The starting design is an 88-residue minibinder modelled against a WYL domain-containing protein from Mesobacillus maritimus. It lays its second strand alongside a target strand, pairs a loop with another stretch of target backbone, and brings its first and third helices against the side chains between them.

Target sequence: MKSILLKALRDKQPLQMIYLDSKQQFTHRKIIPYALSGNTLKGYCYLRKQIRLFKVDNILSITPDCDAIQSRHIHKKLG

Starting design: GEEEVTIRFRLGGKSISFTYLAPSSESREIILLKDLLKALPKYPEEKFSDKVIDEILSFLKKASEGEEGVVFNFDNIKKVLRRIFKEQ

Backbone model:
Amino acid sequence: MKSILLKALRDKQPLQMIYLDSKQQFTHRKIIPYALSGNTLKGYCYLRKQIRLFKVDNILSITPDCDAIQSRHIHKKLG
Amino acid sequence: GEEEVTIRFRLGGKSISFTYLAPSSESREIILLKDLLKALPKYPEEKFSDKVIDEILSFLKKASEGEEGVVFNFDNIKKVLRRIFKEQ
């Protein structure tokens, strides 16, 4: 998990993730990662519209956020 | 645009909620979650066991073999499911 997060930080890759919050609710988060320190990932969270701290132990899945990026790259390739 | 959506369901006698931004219905994680919920109808009213947790993990492992880009943390998922469902 941490190696994938470190790669996303280096590449400035937006992420989608399933995250268990402090209220024990499952959430889908789209985030822009900023930093990883120990067990804490810092990033901008679109669901909460603010910068948030995420416990790595509560991250259940990670996916690159390619839909928005793919749409922009497709338009650039055609232009 | 995008709206906050909460899905509520029962699993192993527990009420669980899942919150996401619509229209993220094209998200691989949301699609897999919906497919998982369709595959586990036999457990909404029954107590959860290690066997059911292992079935969920097996489903996610099989689903991830055909899906590019989704990386599950199976250790975290197992720990979370055990915590939520072993309180009975």

Every structure and binding outcome here is a prediction, with no measurement behind it. Each design makes one change to the working design, the best so far, and is compared with it.

Valine 80 to alanine shortens a side chain in the binder's third helix that rests against target Leu20 and Phe26. For binding to the target, the change is predicted to be beneficial, and it enters the working design. Ala80 only grazes target Leu20 and Leu60. Lighter contact does not obviously explain a gain, but the smaller residue may let the helix settle more comfortably.

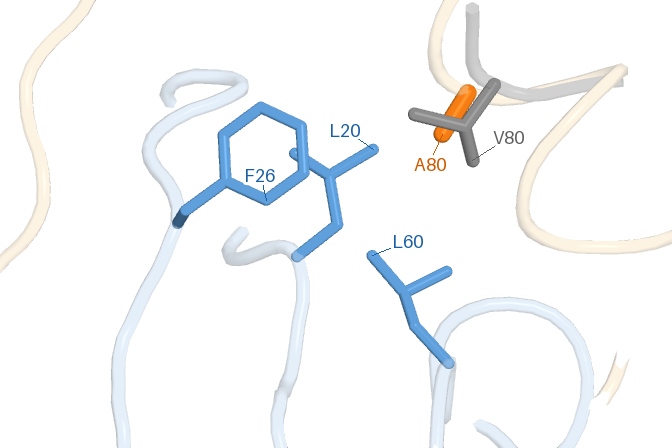
Valine 80 to alanine near target Leu20, Phe26 and Leu60, with the old side chain gray, the new one orange and target residues blue. Here and below, any dashes link polar atoms that lie close in one sampled model; the text counts only contacts that most of the models share.

Consider phenylalanine 72 to leucine, in a binder loop where the ring lies against target Ser61. Predicted binding becomes far worse, and the change is dropped. The variant cannot be placed reliably on the target. The ring may help shape the loop, whose neighbouring residues hydrogen-bond to the target backbone.

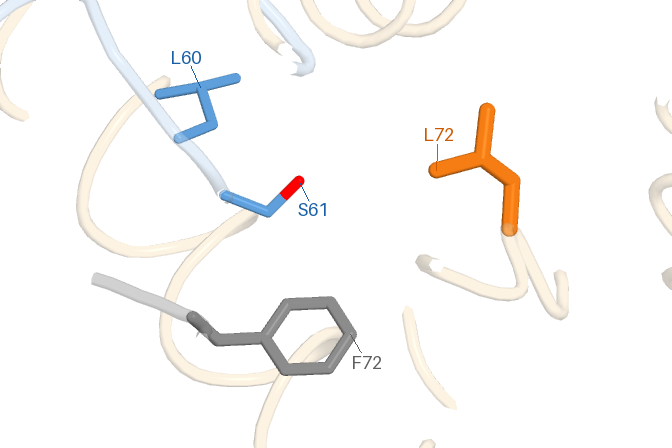
Phenylalanine 72 to leucine, overlaid on the earlier pose beside target Leu60 and Ser61.

Tyrosine 20 to lysine replaces a ring on the binder's second strand that contacts target His28. Modelled in complex, the variant is seemingly a weaker binder and is set aside. Lys20 finds no lasting partner, and binder Phe18 and Ser27 also lose hold of His28. A flexible, charged chain probably supports this patch less well than a flat ring.

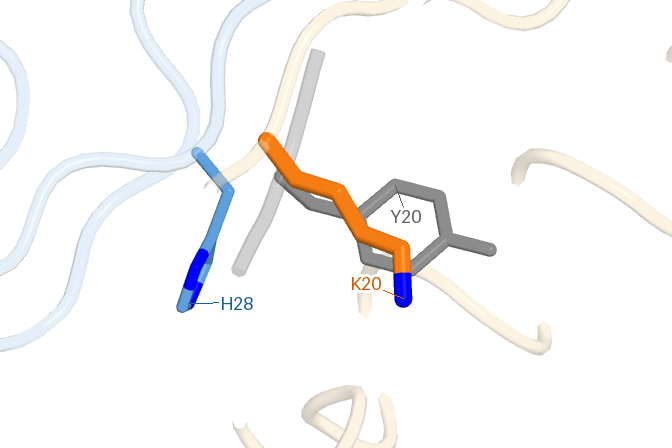
Tyrosine 20 to lysine beside target His28.

Asparagine 76 to serine alters a third-helix residue that hydrogen-bonds to the backbone of target Val56, Asp57 and Ile59. The change is predicted to harm binding and is not kept. Ser76 retains only the bond to Asp57. An amide can donate and accept hydrogen bonds across a span that the short hydroxyl side chain probably cannot cover.

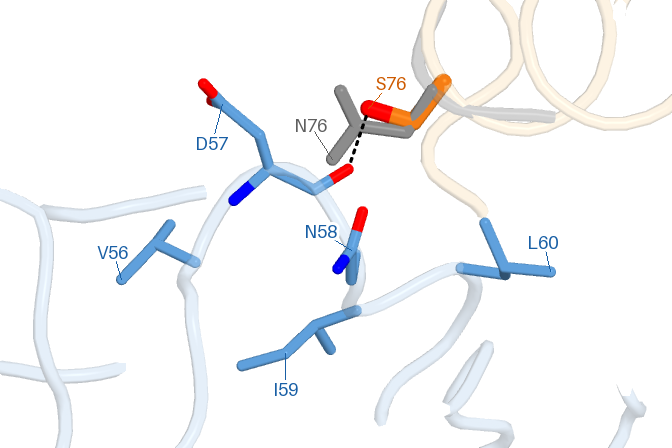
Asparagine 76 to serine beside the target stretch from Val56 to Leu60.

Take glutamate 87 to aspartate, near the binder's C-terminus, where the glutamate just brushes target Gln24. This tends to leave predicted binding alone, so Glu87 stays. The shorter acid makes no persistent contact, and there was apparently little to lose.

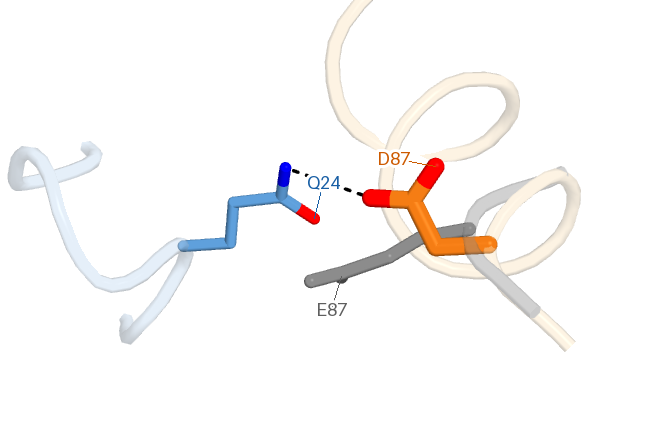
Glutamate 87 to aspartate near target Gln24.

Glutamate 87 to histidine trades the same acid, with its faint touch on target Gln24, for an imidazole ring. The modelled variant is seemingly no different as a binder and is not adopted. His87 also forms no stable contact, suggesting that neither charge nor shape matters much here.

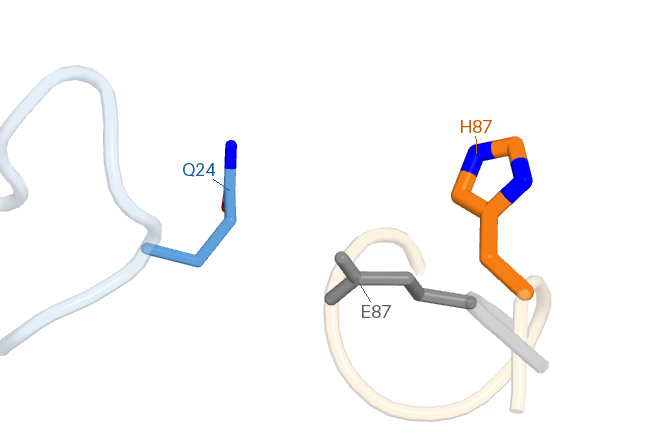
Glutamate 87 to histidine near target Gln24.

Asparagine 76 to methionine puts a long, nonpolar chain in place of the binder amide that bonds to target Val56, Asp57 and Ile59. The predicted effect on binding is very harmful, and Asn76 remains. No dependable arrangement of the complex emerges. Methionine probably leaves the target's backbone groups without partners, and may crowd them too.

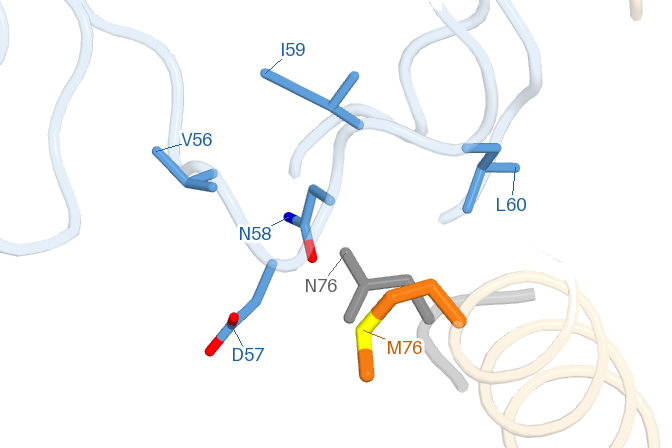
Asparagine 76 to methionine, with target Val56 through Leu60.

Consider isoleucine 30 to phenylalanine, in the binder's first helix, where the isoleucine leans on target His28. Predicted binding improves greatly, and Phe30 joins Ala80 in the working design. The ring reaches target Ile18 and Thr27 as well as His28, while binder Leu33 gains contact with Ile18. Binder Phe18 gives up Ile18 and Thr27, so the new ring seems to take over this patch and cover it better.

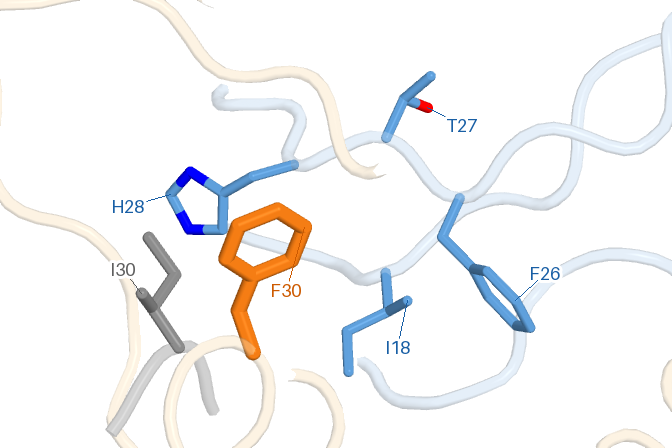
Isoleucine 30 to phenylalanine among target Ile18, Phe26, Thr27 and His28.

Phenylalanine 18 to isoleucine removes a ring from the binder's second strand that now sits against target Phe26. In the model this is a much weaker binder, and it is discarded. The isoleucine still meets Phe26, but binder Phe30 loses target Thr27 and binder Ser27 loses its backbone hydrogen bond to target His28. The ring at 18 may brace its neighbours as well as touching the target.

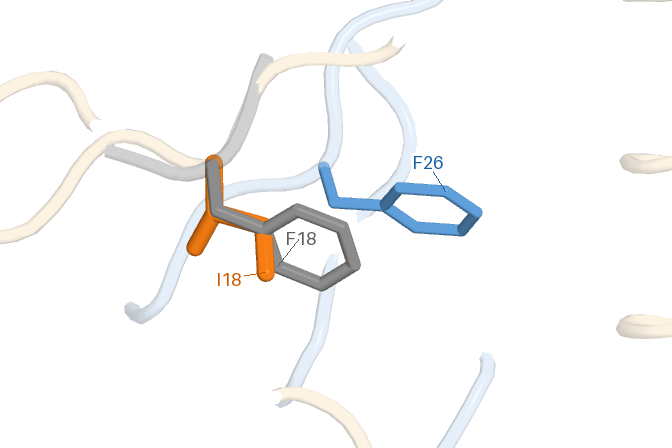
Phenylalanine 18 to isoleucine against target Phe26.

Valine 70 to proline stiffens a binder loop at a residue with no consistent target contact in the working design. For predicted binding the change is inconsequential, and Val70 stays. Pro70 picks up target Ile4, while binder Glu29 and Val71 lose contact with target Ser61 and Thr63, respectively. The gains and losses may simply cancel.

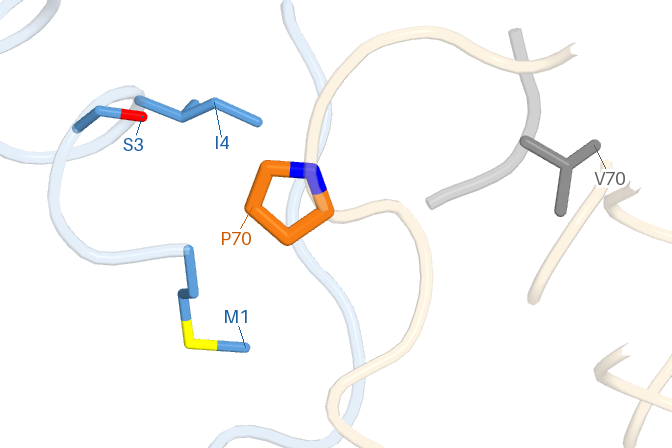
Valine 70 to proline near target Met1, Ser3 and Ile4, with the old binder overlaid on the new pose.

Take lysine 34 to phenylalanine, a helical turn beyond binder Phe30, where the lysine has no regular partner on the target. Predicted binding worsens sharply, and the change is dropped. The pose shifts: Phe34 occupies target Ile18, Thr27 and His28, and Phe30 moves toward target Gln16, Met17 and Ser61. The salt bridge from binder Glu4 to target Arg48 disappears, as does binder Ile16's contact with target Phe26. The rings appear to compete for one site, pulling the binder out of register.

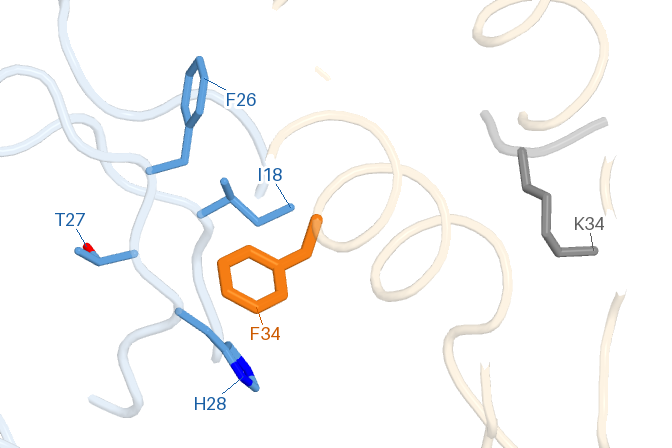
Lysine 34 to phenylalanine with target Ile18, Phe26, Thr27 and His28, the old binder overlaid on the new pose.

Isoleucine 16 to methionine unbranches a side chain on the binder's second strand that touches target Phe26. The modelled variant looks a far weaker binder, so Ile16 is retained. Met16 still reaches Phe26, but binder Ser27 loses its contacts with target Gln16 and His28. The contacts hardly explain so large a drop, though a beta-branched residue may steady the strand better.

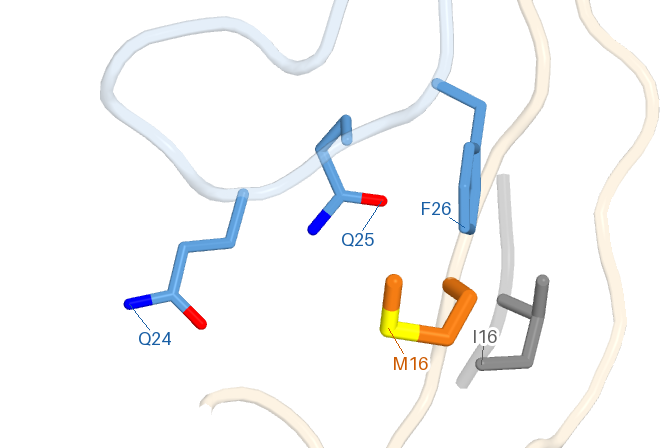
Isoleucine 16 to methionine beside target Gln24, Gln25 and Phe26.

Phenylalanine 30 to leucine puts a smaller hydrophobic group where the binder's ring spans target Ile18, Thr27 and His28. The change is predicted to be severely harmful to binding and is not kept. Leu30 reaches only His28, as the original isoleucine did, and binder Leu33 and Leu37 come away from target Phe26. Hydrophobicity alone seems insufficient without the breadth of a ring.

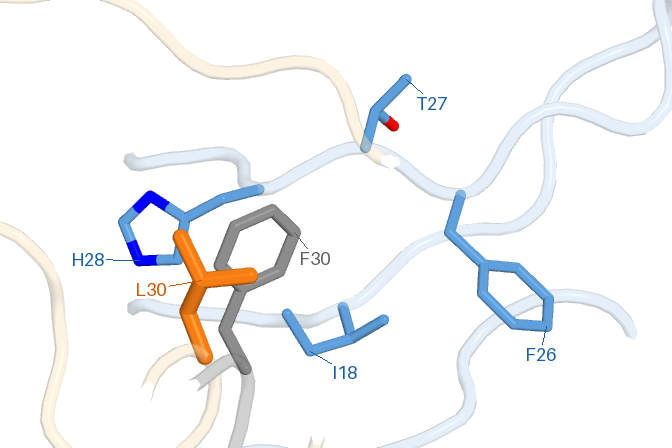
Phenylalanine 30 to leucine among target Ile18, Phe26, Thr27 and His28.

Consider asparagine 76 to leucine, which keeps roughly the size of the binder residue bonded to target Val56, Asp57 and Ile59 but removes its polarity. Binding is expected to be much worse, and Asn76 stays. Leu76 nestles against target Asp57 and Leu60 but cannot supply the hydrogen bonds. Together with serine and methionine, this suggests that the site needs both the amide's polarity and its reach.

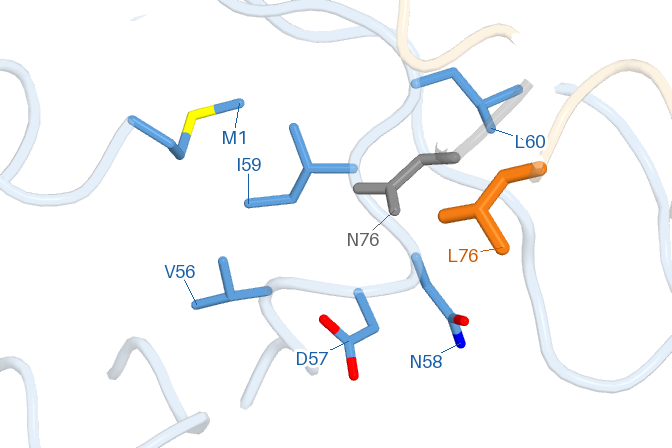
Asparagine 76 to leucine with target Met1 and Val56 through Leu60.

Phenylalanine 30 to serine swaps the binder ring covering target Ile18, Thr27 and His28 for a small polar group. Modelled with the target, the variant is seemingly a far weaker binder and is set aside. Ser30 merely skims Ile18 and His28, and binder Ser27 again loses target Gln16 and His28. As with leucine, the likely cost is a poorly covered patch.

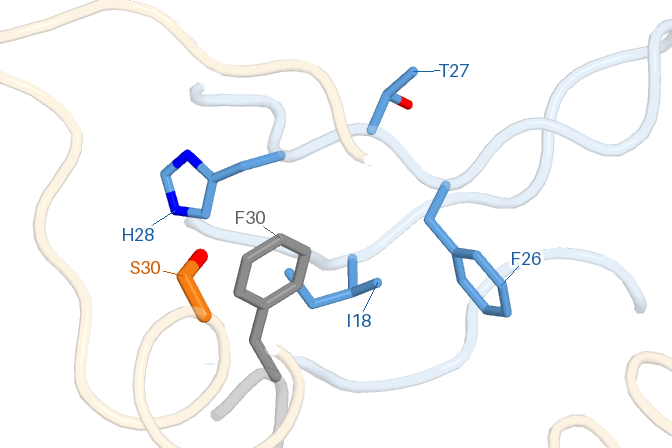
Phenylalanine 30 to serine near target Ile18, Phe26, Thr27 and His28.

Phenylalanine 72 to tryptophan enlarges the binder's loop ring, which now lightly touches target Ile18, Leu60 and Ser61. For binding, the change is predicted to be highly damaging, and Phe72 stays. Trp72 presses more firmly on Ile18 and Ser61, but binder Glu29 loses Ser61 and binder Val71 moves its backbone hydrogen bond from target Ser61 to Ile62. Since leucine also fares badly, the loop probably depends on a close fit to phenylalanine's size and shape.

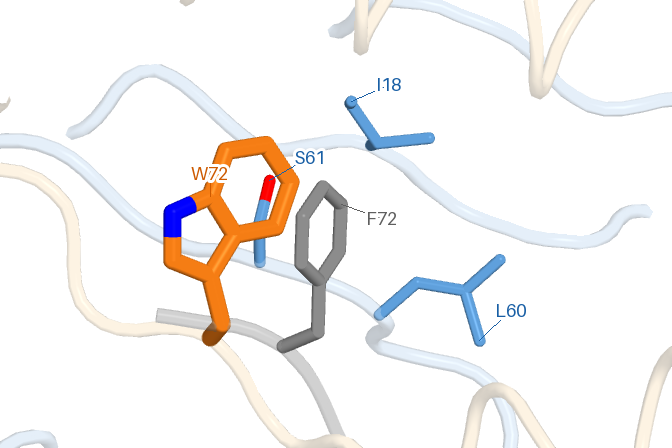
Phenylalanine 72 to tryptophan beside target Ile18, Leu60 and Ser61.

The best design overall carries valine 80 to alanine and isoleucine 30 to phenylalanine. Its interface is modelled with confidence, and it is predicted to bind far better than the starting design.

Final design: GEEEVTIRFRLGGKSISFTYLAPSSESREFILLKDLLKALPKYPEEKFSDKVIDEILSFLKKASEGEEGVVFNFDNIKKALRRIFKEQ

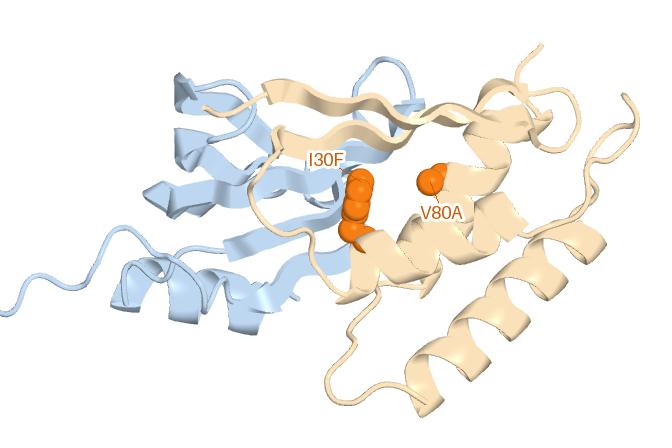
The final complex, target pale blue and binder pale orange, with the changed side chains Phe30 and Ala80 as orange spheres.

Against this target, the predictions favor a binder that pairs with the backbone and fits the adjoining side chains closely. Binder Ser17 and Thr19 pair with target Phe26 and His28, and binder Asn73 with target Leu60. On the binder, position 30 wants a broad aromatic ring over target Ile18, Thr27 and His28, and position 76 an asparagine amide for the backbone of target Val56, Asp57 and Ile59. Binder Ile16 and Phe18 are best kept against target Phe26, along with Phe72 in the loop, tyrosine over lysine at 20 and a small alanine at 80. Binder positions 70 and 87 tolerate the changes tried.

The predictions disfavor a smaller side chain at binder position 30, a competing ring at 34, a short or nonpolar residue at 76, and resizing the ring at 72. Added contact appears to help only when it leaves the surrounding pose and hydrogen bonds in place.